# Editing an antibody against a DUF2442 protein

Our target is a bacterial DUF2442 domain-containing protein, possibly just one domain of it: MNPRVKDVKPNQDYTITLTFDNNEVKIFDMKPYLNKGIFEELNDINLFNTVKPFLGSIQWKNGQDLCPDTLYLDSKSLTKVSS

Our starting binder is an antibody Fv: VH: EVQLVQSGAEVKKPGASVKVSCKASGYTFTSYYMSWVRQAPGQRLEWMGYINPSSGSTKYNEKFTGRVTITRDTSASTAYMELSSLRSEDTAVYYCARDLFDLDYDPFNIFAYWGQGTLVTVSS VL: DIQMTQSPSSLSASVGDRVTITCRASQDIDDLLNWYQQKPGKAPKLLLYYADFLHSGVPSRFSGSGSGTDYTLTISSLQPEDFATYFCQQAYADPATFGGGTKVEIK

Structure prediction before any mutation:
């Protein structure tokens, strides 16, 4: 039972910063998706920036979404050790 | 189109100081950390420090503590690096480099955009 | 400081070859590893970040892999413009530290 998305921030490089309900912050790379079917529209940065949390996952204005388990398992942690 | 344009090459004597400028354009200057990185001839890149251009807050590599000062002028969208008490081993190309992502608690240290470099030569 | 060790220090390859460059960190860096390309007299250019995220505008023949302490940059089919020096850099802890580089030369 993986954590679910509670917040999302789109980034200029077509990555998204996800905050999960266990307070983990992870980054997910959308670039591999941008040449695939319904996700091709997200090359428009204005549409990409419409992403919101939706039912434990995310959704864009035109209805594109992703599996919440994919978001958690394929994202990278933003944990950095400051000196 | 993000651009970082640095000041021209400098020739200095040991014991002098140098101040290199980095003028930013094509983005909001105060929204991204700026680092300074140098490369001596035939050597690896060396991170010197960064500045938060919004607050002016800095962090330096301890290797350079006491000799490096990083500043900015927000009205000119320009960062500066000053290195004092120059030695011959400070001969290097000095780069400014902008972080990929906008500001957070700490910089991400993903150097997505680089200035063209400024050669500083220290010779007697 | 986290030490970054690259291998090989140089290699010779032909256009079309698959090239693999390795980078080892002195401790676990949690995929916080970046790759850069540098040509003589030029600033470094970011290729990959977070070990395997391709930076915008970088050709898809560049890919990254690895985890923990061991990371790899792969060029699937070397092009004439890919002859350069490649550096890894850890972003896990300050100070950021760079590998010694791998020079890729024409065979």
């Amino acid at each position: 039972m993986n954590p679910r998305v509670k917040d999302v921030k789109p980034n200029q490089d077509y990555t998204i910063t996800l905050t999960f309900d266990n307070n983990e912050v992870k980054i997910f790379d959308m670039k591999p998706y941008l040449n695939k079917g319904i996700f091709e529209e997200l090359n428009d940065i204005n549409l990409f920036n419409t992403v919101k949390p939706f039912l434990g996952s995310i959704q864009w204005k035109n209805g594109q979404d992703l599996c919440p388990d994919t978001l958690y398992l394929d994202s990278k942690s933003l944990t950095k050790v400051s000196s | 189109e993000v651009q970082l344009v640095q000041s021209g090459a400098e020739v200095k004597k040991p014991g002098a100081s140098v101040k290199v400028s980095c003028k930013a354009s094509g983005y909001t200057f105060t929204s991204y950390y700026m680092s300074w990185v140098r490369q001596a001839p035939g050597q690896r890149l060396e991170w010197m420090g960064y500045i938060n251009p919004s607050s002016g807050s800095t962090k330096y590599n301890e290797k350079f503590t006491g000799r490096v000062t990083i500043t900015r002028d927000t009205s000119a969208s320009t960062a500066y690096m000053e290195l004092s008490s120059l030695r011959s081993e400070d001969t290097a190309v000095y780069y400014c480099a902008r972080d990929l992502f906008d500001l957070d608690y700490d910089p991400f240290n993903i150097f997505a955009y680089w200035g063209q470099g400024t050669l500083v030569t220290v010779s007697s | 400081d986290i030490q970054m060790t690259q291998s090989p220090s140089s290699l010779s390859a032909s256009v079309g070859d698959r090239v693999t460059i390795t980078c080892r960190a002195s401790q676990d860096i949690d995929d916080l590893l970046n790759w850069y390309q540098q040509k003589p007299g030029k600033a470094p250019k970011l290729l990959l970040y977070y070990a395997d995220f391709l930076h915008s505008g970088v050709p898809s023949r560049f890919s990254g892999s690895g985890s923990g302490t061991d990371y790899t940059l792969t060029i699937s089919s070397l092009q004439p413009e890919d002859f350069a020096t490649y550096f890894c850099q850890q972003a896990y802890a300050d100070p950021a530290t760079f590998g010694g580089g791998t020079k890729v030369e024409i065979k």

Binder residues carry HC or LC, for heavy or light chain, and unlabelled residues are the target's. Numbering is sequential along each chain.

Let's look at the site. It spans strand residues such as Lys9 and Ile27, a loop containing Asp13, helical Lys31, and a loop from Lys76 to Lys80. Every structure and outcome here is a model's prediction, untested by experiment.

## Around the Lys80 loop

We begin with HC N109Q plus LC D30L, a mutant predicted to bind worse than the start. HC Asn109 only grazes Lys80, and LC Asp30 lies at the edge of Ser77 and Thr79. The mutant has no reliable pose, so we cannot separate the longer amide's effect from the lost charge's.

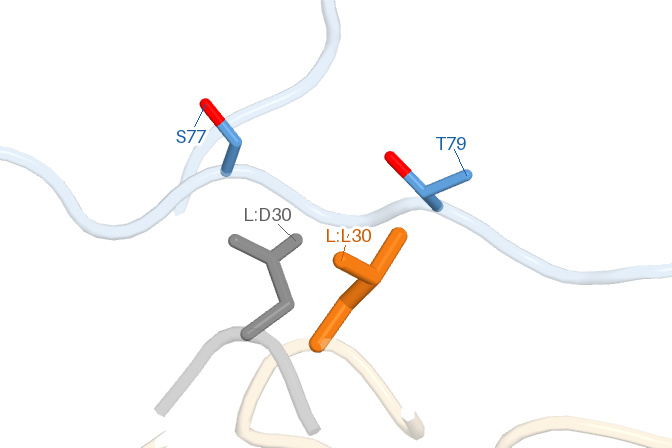
LC D30L near Ser77 and Thr79, with the old side chain gray, the new one orange and target residues blue. In every panel, a dashed line is a polar contact in that particular model; only those that persist from model to model count as bonds in the text.

HC D106F is predicted to impair binding. The aspartate hydrogen-bonds to Ser82, which a phenyl ring cannot do, though the model leaves this mutant's position uncertain.

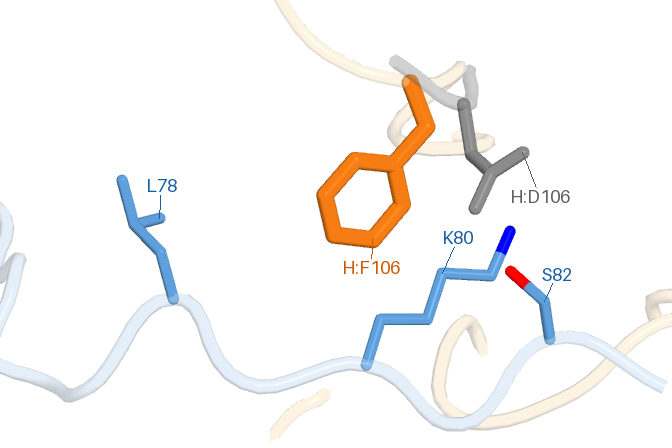
HC D106F, laid onto the earlier pose, with Leu78, Lys80 and Ser82.

LC D94G comes out far behind in the prediction. The aspartate forms a salt bridge with Lys80. Glycine removes the charge and may loosen CDR-L3, and no dependable pose emerges.

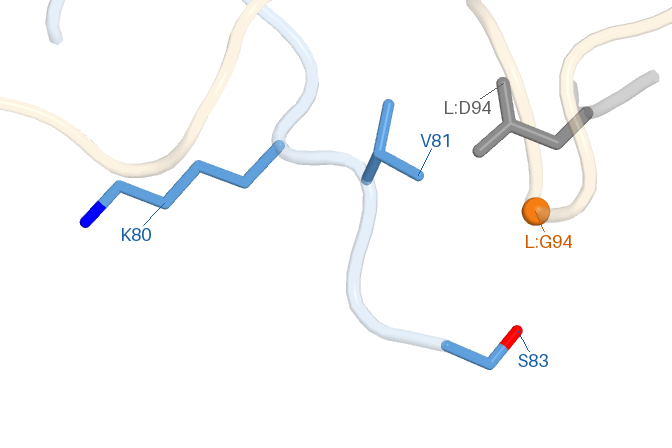
LC D94G with Lys80, Val81 and Ser83.

## From Lys31 across the strands

Pair HC N109D with LC L54Y, and predicted binding is weaker. The first edit puts a charge near Lys80; the second enlarges a residue whose backbone hydrogen-bonds to Lys31. With the placement unresolved, neither can be singled out.

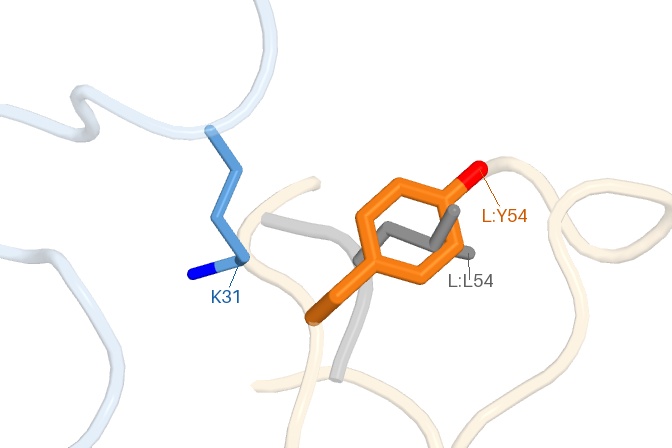
LC L54Y with Lys31.

HC F101Y with LC F53M is also predicted to bind worse. HC Phe101 rests against Asn11, Asp13 and Ile27, while LC Phe53 covers Thr15, Ile27, Asp29 and Lys76. An added hydroxyl or a lost ring could disturb this packing, but the geometry is too uncertain to say.

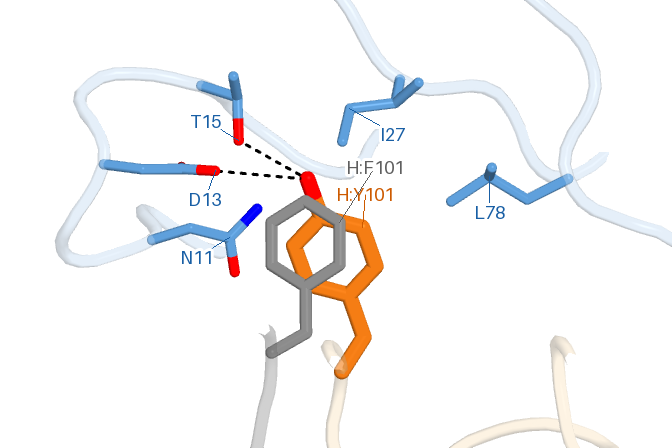
HC F101Y with Asn11, Asp13, Thr15, Ile27 and Leu78.

HC Y32F falls behind in the prediction. It removes just a hydroxyl, the likely source of a hydrogen bond to Gln12. Again, the model cannot settle on a pose.

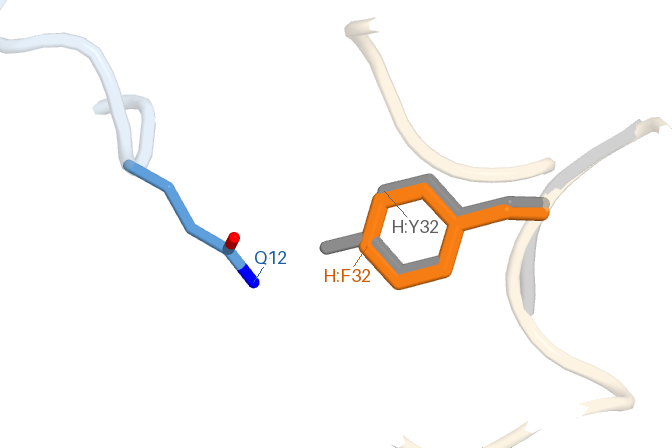
HC Y32F, laid onto the earlier pose, with Gln12.

With LC F53Q, predicted binding is much weaker. We have no trustworthy structure, but a flexible amide probably cannot replace the broad ring lying across Thr15 and Ile27.

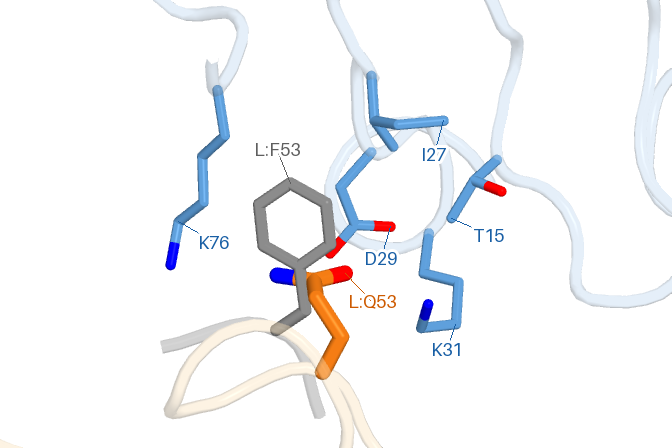
LC F53Q with Thr15, Ile27, Asp29, Lys31 and Lys76.

## CDR-L1 and Thr79

LC L32I is predicted to impair binding greatly. Leucine leans on Lys80. Isoleucine is equally greasy but branches nearer the backbone, so shape may be the problem; its pose is unclear.

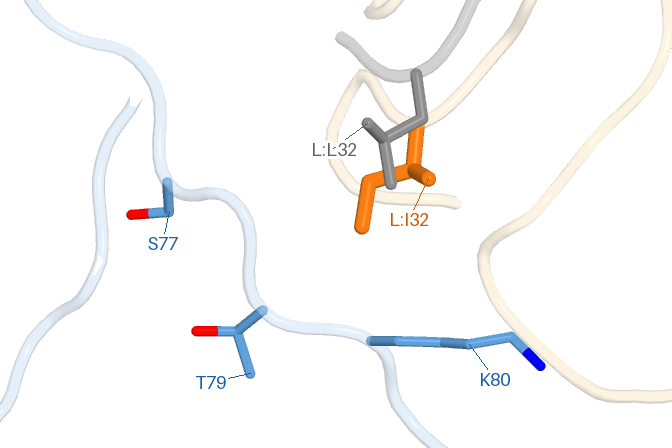
LC L32I with Ser77, Thr79 and Lys80.

LC L32Q is predicted to improve binding greatly, and it replaces the start as the best design so far. Instead of packing against Lys80, glutamine hydrogen-bonds to the backbone of Thr79. This spot seems to suit a polar tip on a chain without early branching.

Notice the wider shifts. HC Tyr105 gains a hydrogen bond to Asn11, and LC Asp31 packs against Lys76. Meanwhile, HC Asp102 loses its salt bridge with Lys9, and LC Tyr50 leaves Leu78.

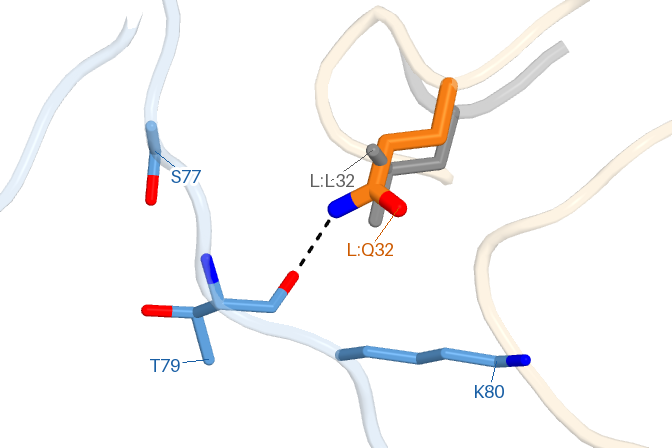
LC L32Q with Ser77, Thr79 and Lys80.

## The CDR-H3 and CDR-L3 loops

On that background, HC D106E is predicted to bind more weakly. Here neither acid holds a lasting target contact. LC Tyr50 returns to Leu78, but HC Tyr105 loses a hydrogen bond to Thr17. Since phenylalanine also fared worse, aspartate may help shape the loop.

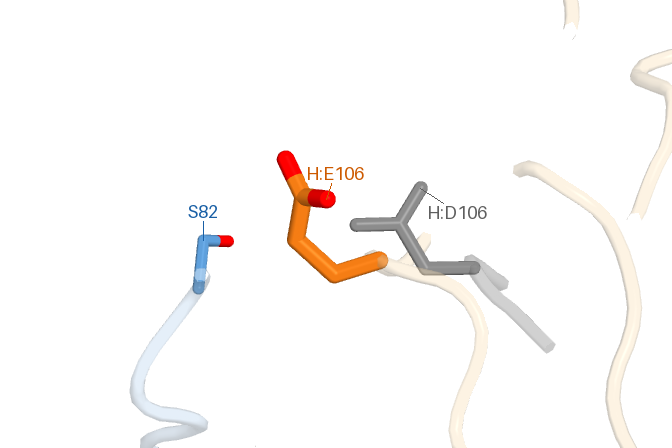
HC D106E with Ser82.

HC L100N comes out ahead in the prediction. Leucine merely sits against Asp13, whereas asparagine hydrogen-bonds to it, plausibly a better match for a carboxylate. We carry this edit forward alongside LC L32Q.

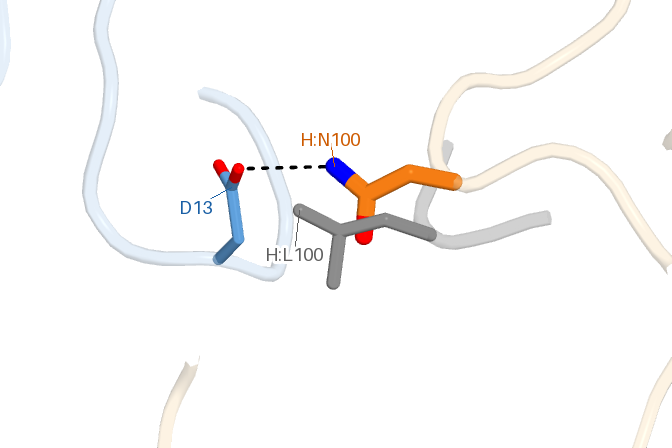
HC L100N with Asp13.

LC A93I leaves predicted binding about the same. Alanine hardly reaches Val81; isoleucine packs against it, but HC Pro107 loses its backbone hydrogen bond to Lys80. The two changes may cancel, and we keep alanine.

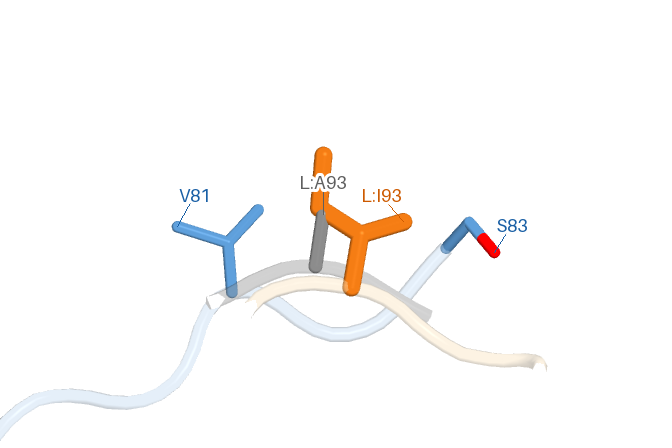
LC A93I with Val81 and Ser83.

HC D104I is predicted to bind far worse. In the best design so far, this aspartate both packs against Lys9 and forms a salt bridge with it. Isoleucine keeps only the packing, which suggests that the charge is what matters.

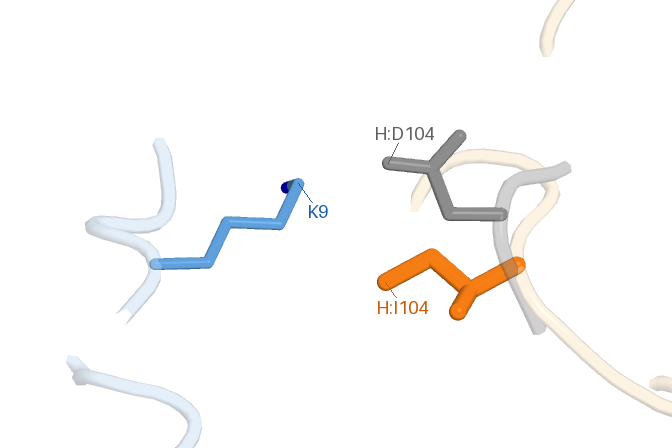
HC D104I with Lys9.

For HC F101G, the model predicts much weaker binding. Glycine gives up the ring's contacts with Asn11, Asp13 and Ile27. Hydrogen bonds from HC Asn100 to Asp13 and HC Tyr105 to Thr17 also disappear, although LC Tyr50 regains Leu78. The ring seems to brace its neighbours.

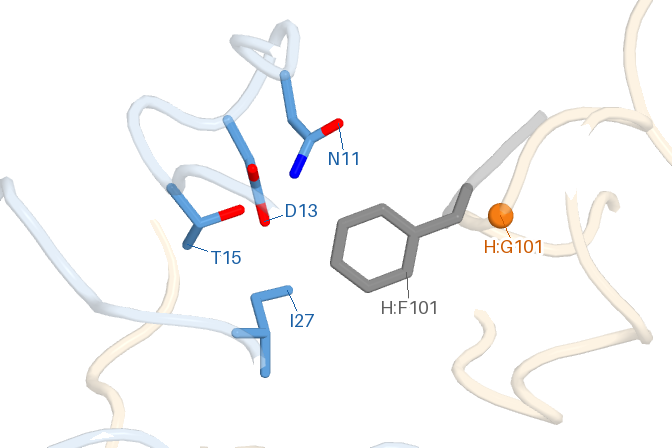
HC F101G with Asn11, Asp13, Thr15 and Ile27.

HC F101H together with HC Y105Q comes out behind in the prediction. Histidine retains only Ile27. Tyrosine packs against Lys9, Thr17 and Leu78 and hydrogen-bonds to Thr17, while glutamine just brushes the latter two. LC Tyr50 again picks up Leu78. Both edits thin the packing, so either could be responsible.

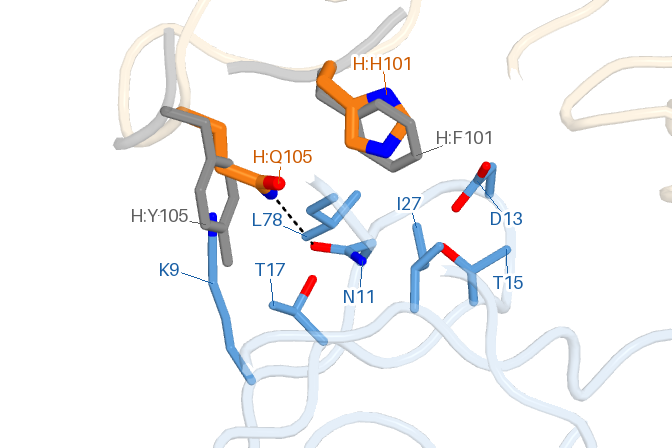
HC F101H and HC Y105Q with Lys9, Asn11, Asp13, Thr15, Thr17, Ile27 and Leu78.

LC A91G with LC A93I is predicted to bind more tightly, and we keep both. LC Ala91 scarcely meets Lys80, but glycine makes a backbone hydrogen bond to it, perhaps because losing the methyl lets the loop adjust. LC Tyr50 gains a hydrogen bond to the Ser77 backbone. The isoleucine now has no stable target contact and made little difference alone. That points toward glycine, though we never see glycine by itself.

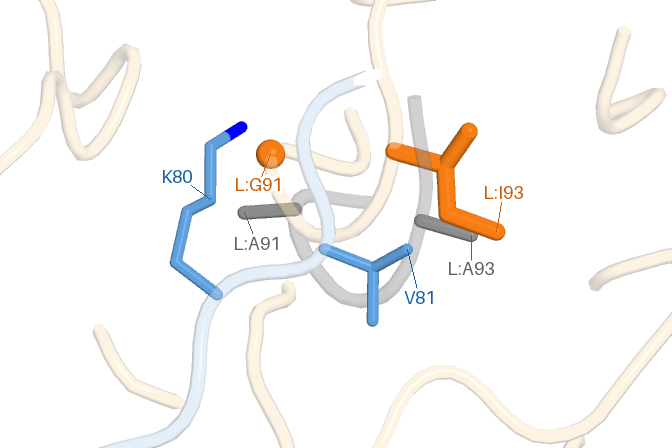
LC A91G and LC A93I with Lys80 and Val81.

## The whole interface

The best design overall carries HC L100N and LC L32Q, A91G and A93I. It is predicted to bind far better than the start, and its modelled interface is confident.

Here is its sequence: VH: EVQLVQSGAEVKKPGASVKVSCKASGYTFTSYYMSWVRQAPGQRLEWMGYINPSSGSTKYNEKFTGRVTITRDTSASTAYMELSSLRSEDTAVYYCARDNFDLDYDPFNIFAYWGQGTLVTVSS VL: DIQMTQSPSSLSASVGDRVTITCRASQDIDDQLNWYQQKPGKAPKLLLYYADFLHSGVPSRFSGSGSGTDYTLTISSLQPEDFATYFCQQGYIDPATFGGGTKVEIK

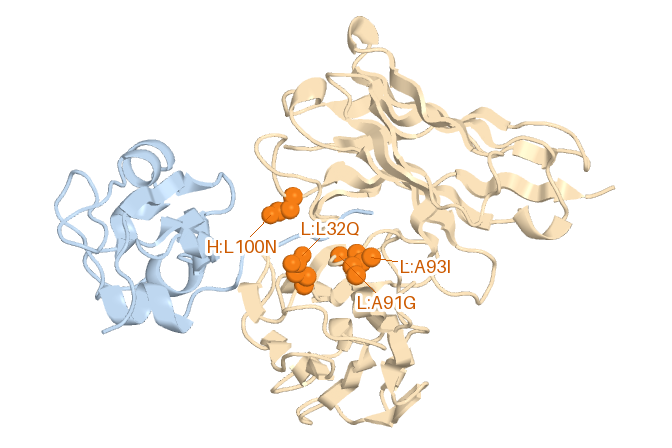
The final complex, with the target pale blue, the binder pale orange and side chains that differ from the start as orange spheres.

So what does this target want? The predictions favor aromatic cover over the strands, with phenylalanines at HC 101 and LC 53 sharing Ile27. HC Tyr105 adds packing and hydrogen bonds to Asn11 and Thr17, while HC Phe108 covers Leu78.

They also favor acids facing lysines: HC Asp104 at Lys9, and LC Asp31 and Asp52 at Lys76. Asp13 suits hydrogen-bonding partners, supplied by HC Asn100 and LC Tyr49. Beside Thr79 and Lys80, the preference is for glutamine at LC 32 and probably glycine at LC 91, although the glutamine's hydrogen bond is not evident in the final model.

The predictions argue against stripping the central rings, neutralizing HC Asp104 or placing isoleucine at LC 32. They also favor keeping HC Tyr32, HC Asp106 and LC Asp94, even without steady contacts in the final model. Extra hydrophobic contact alone, as at Val81, brings no predicted gain.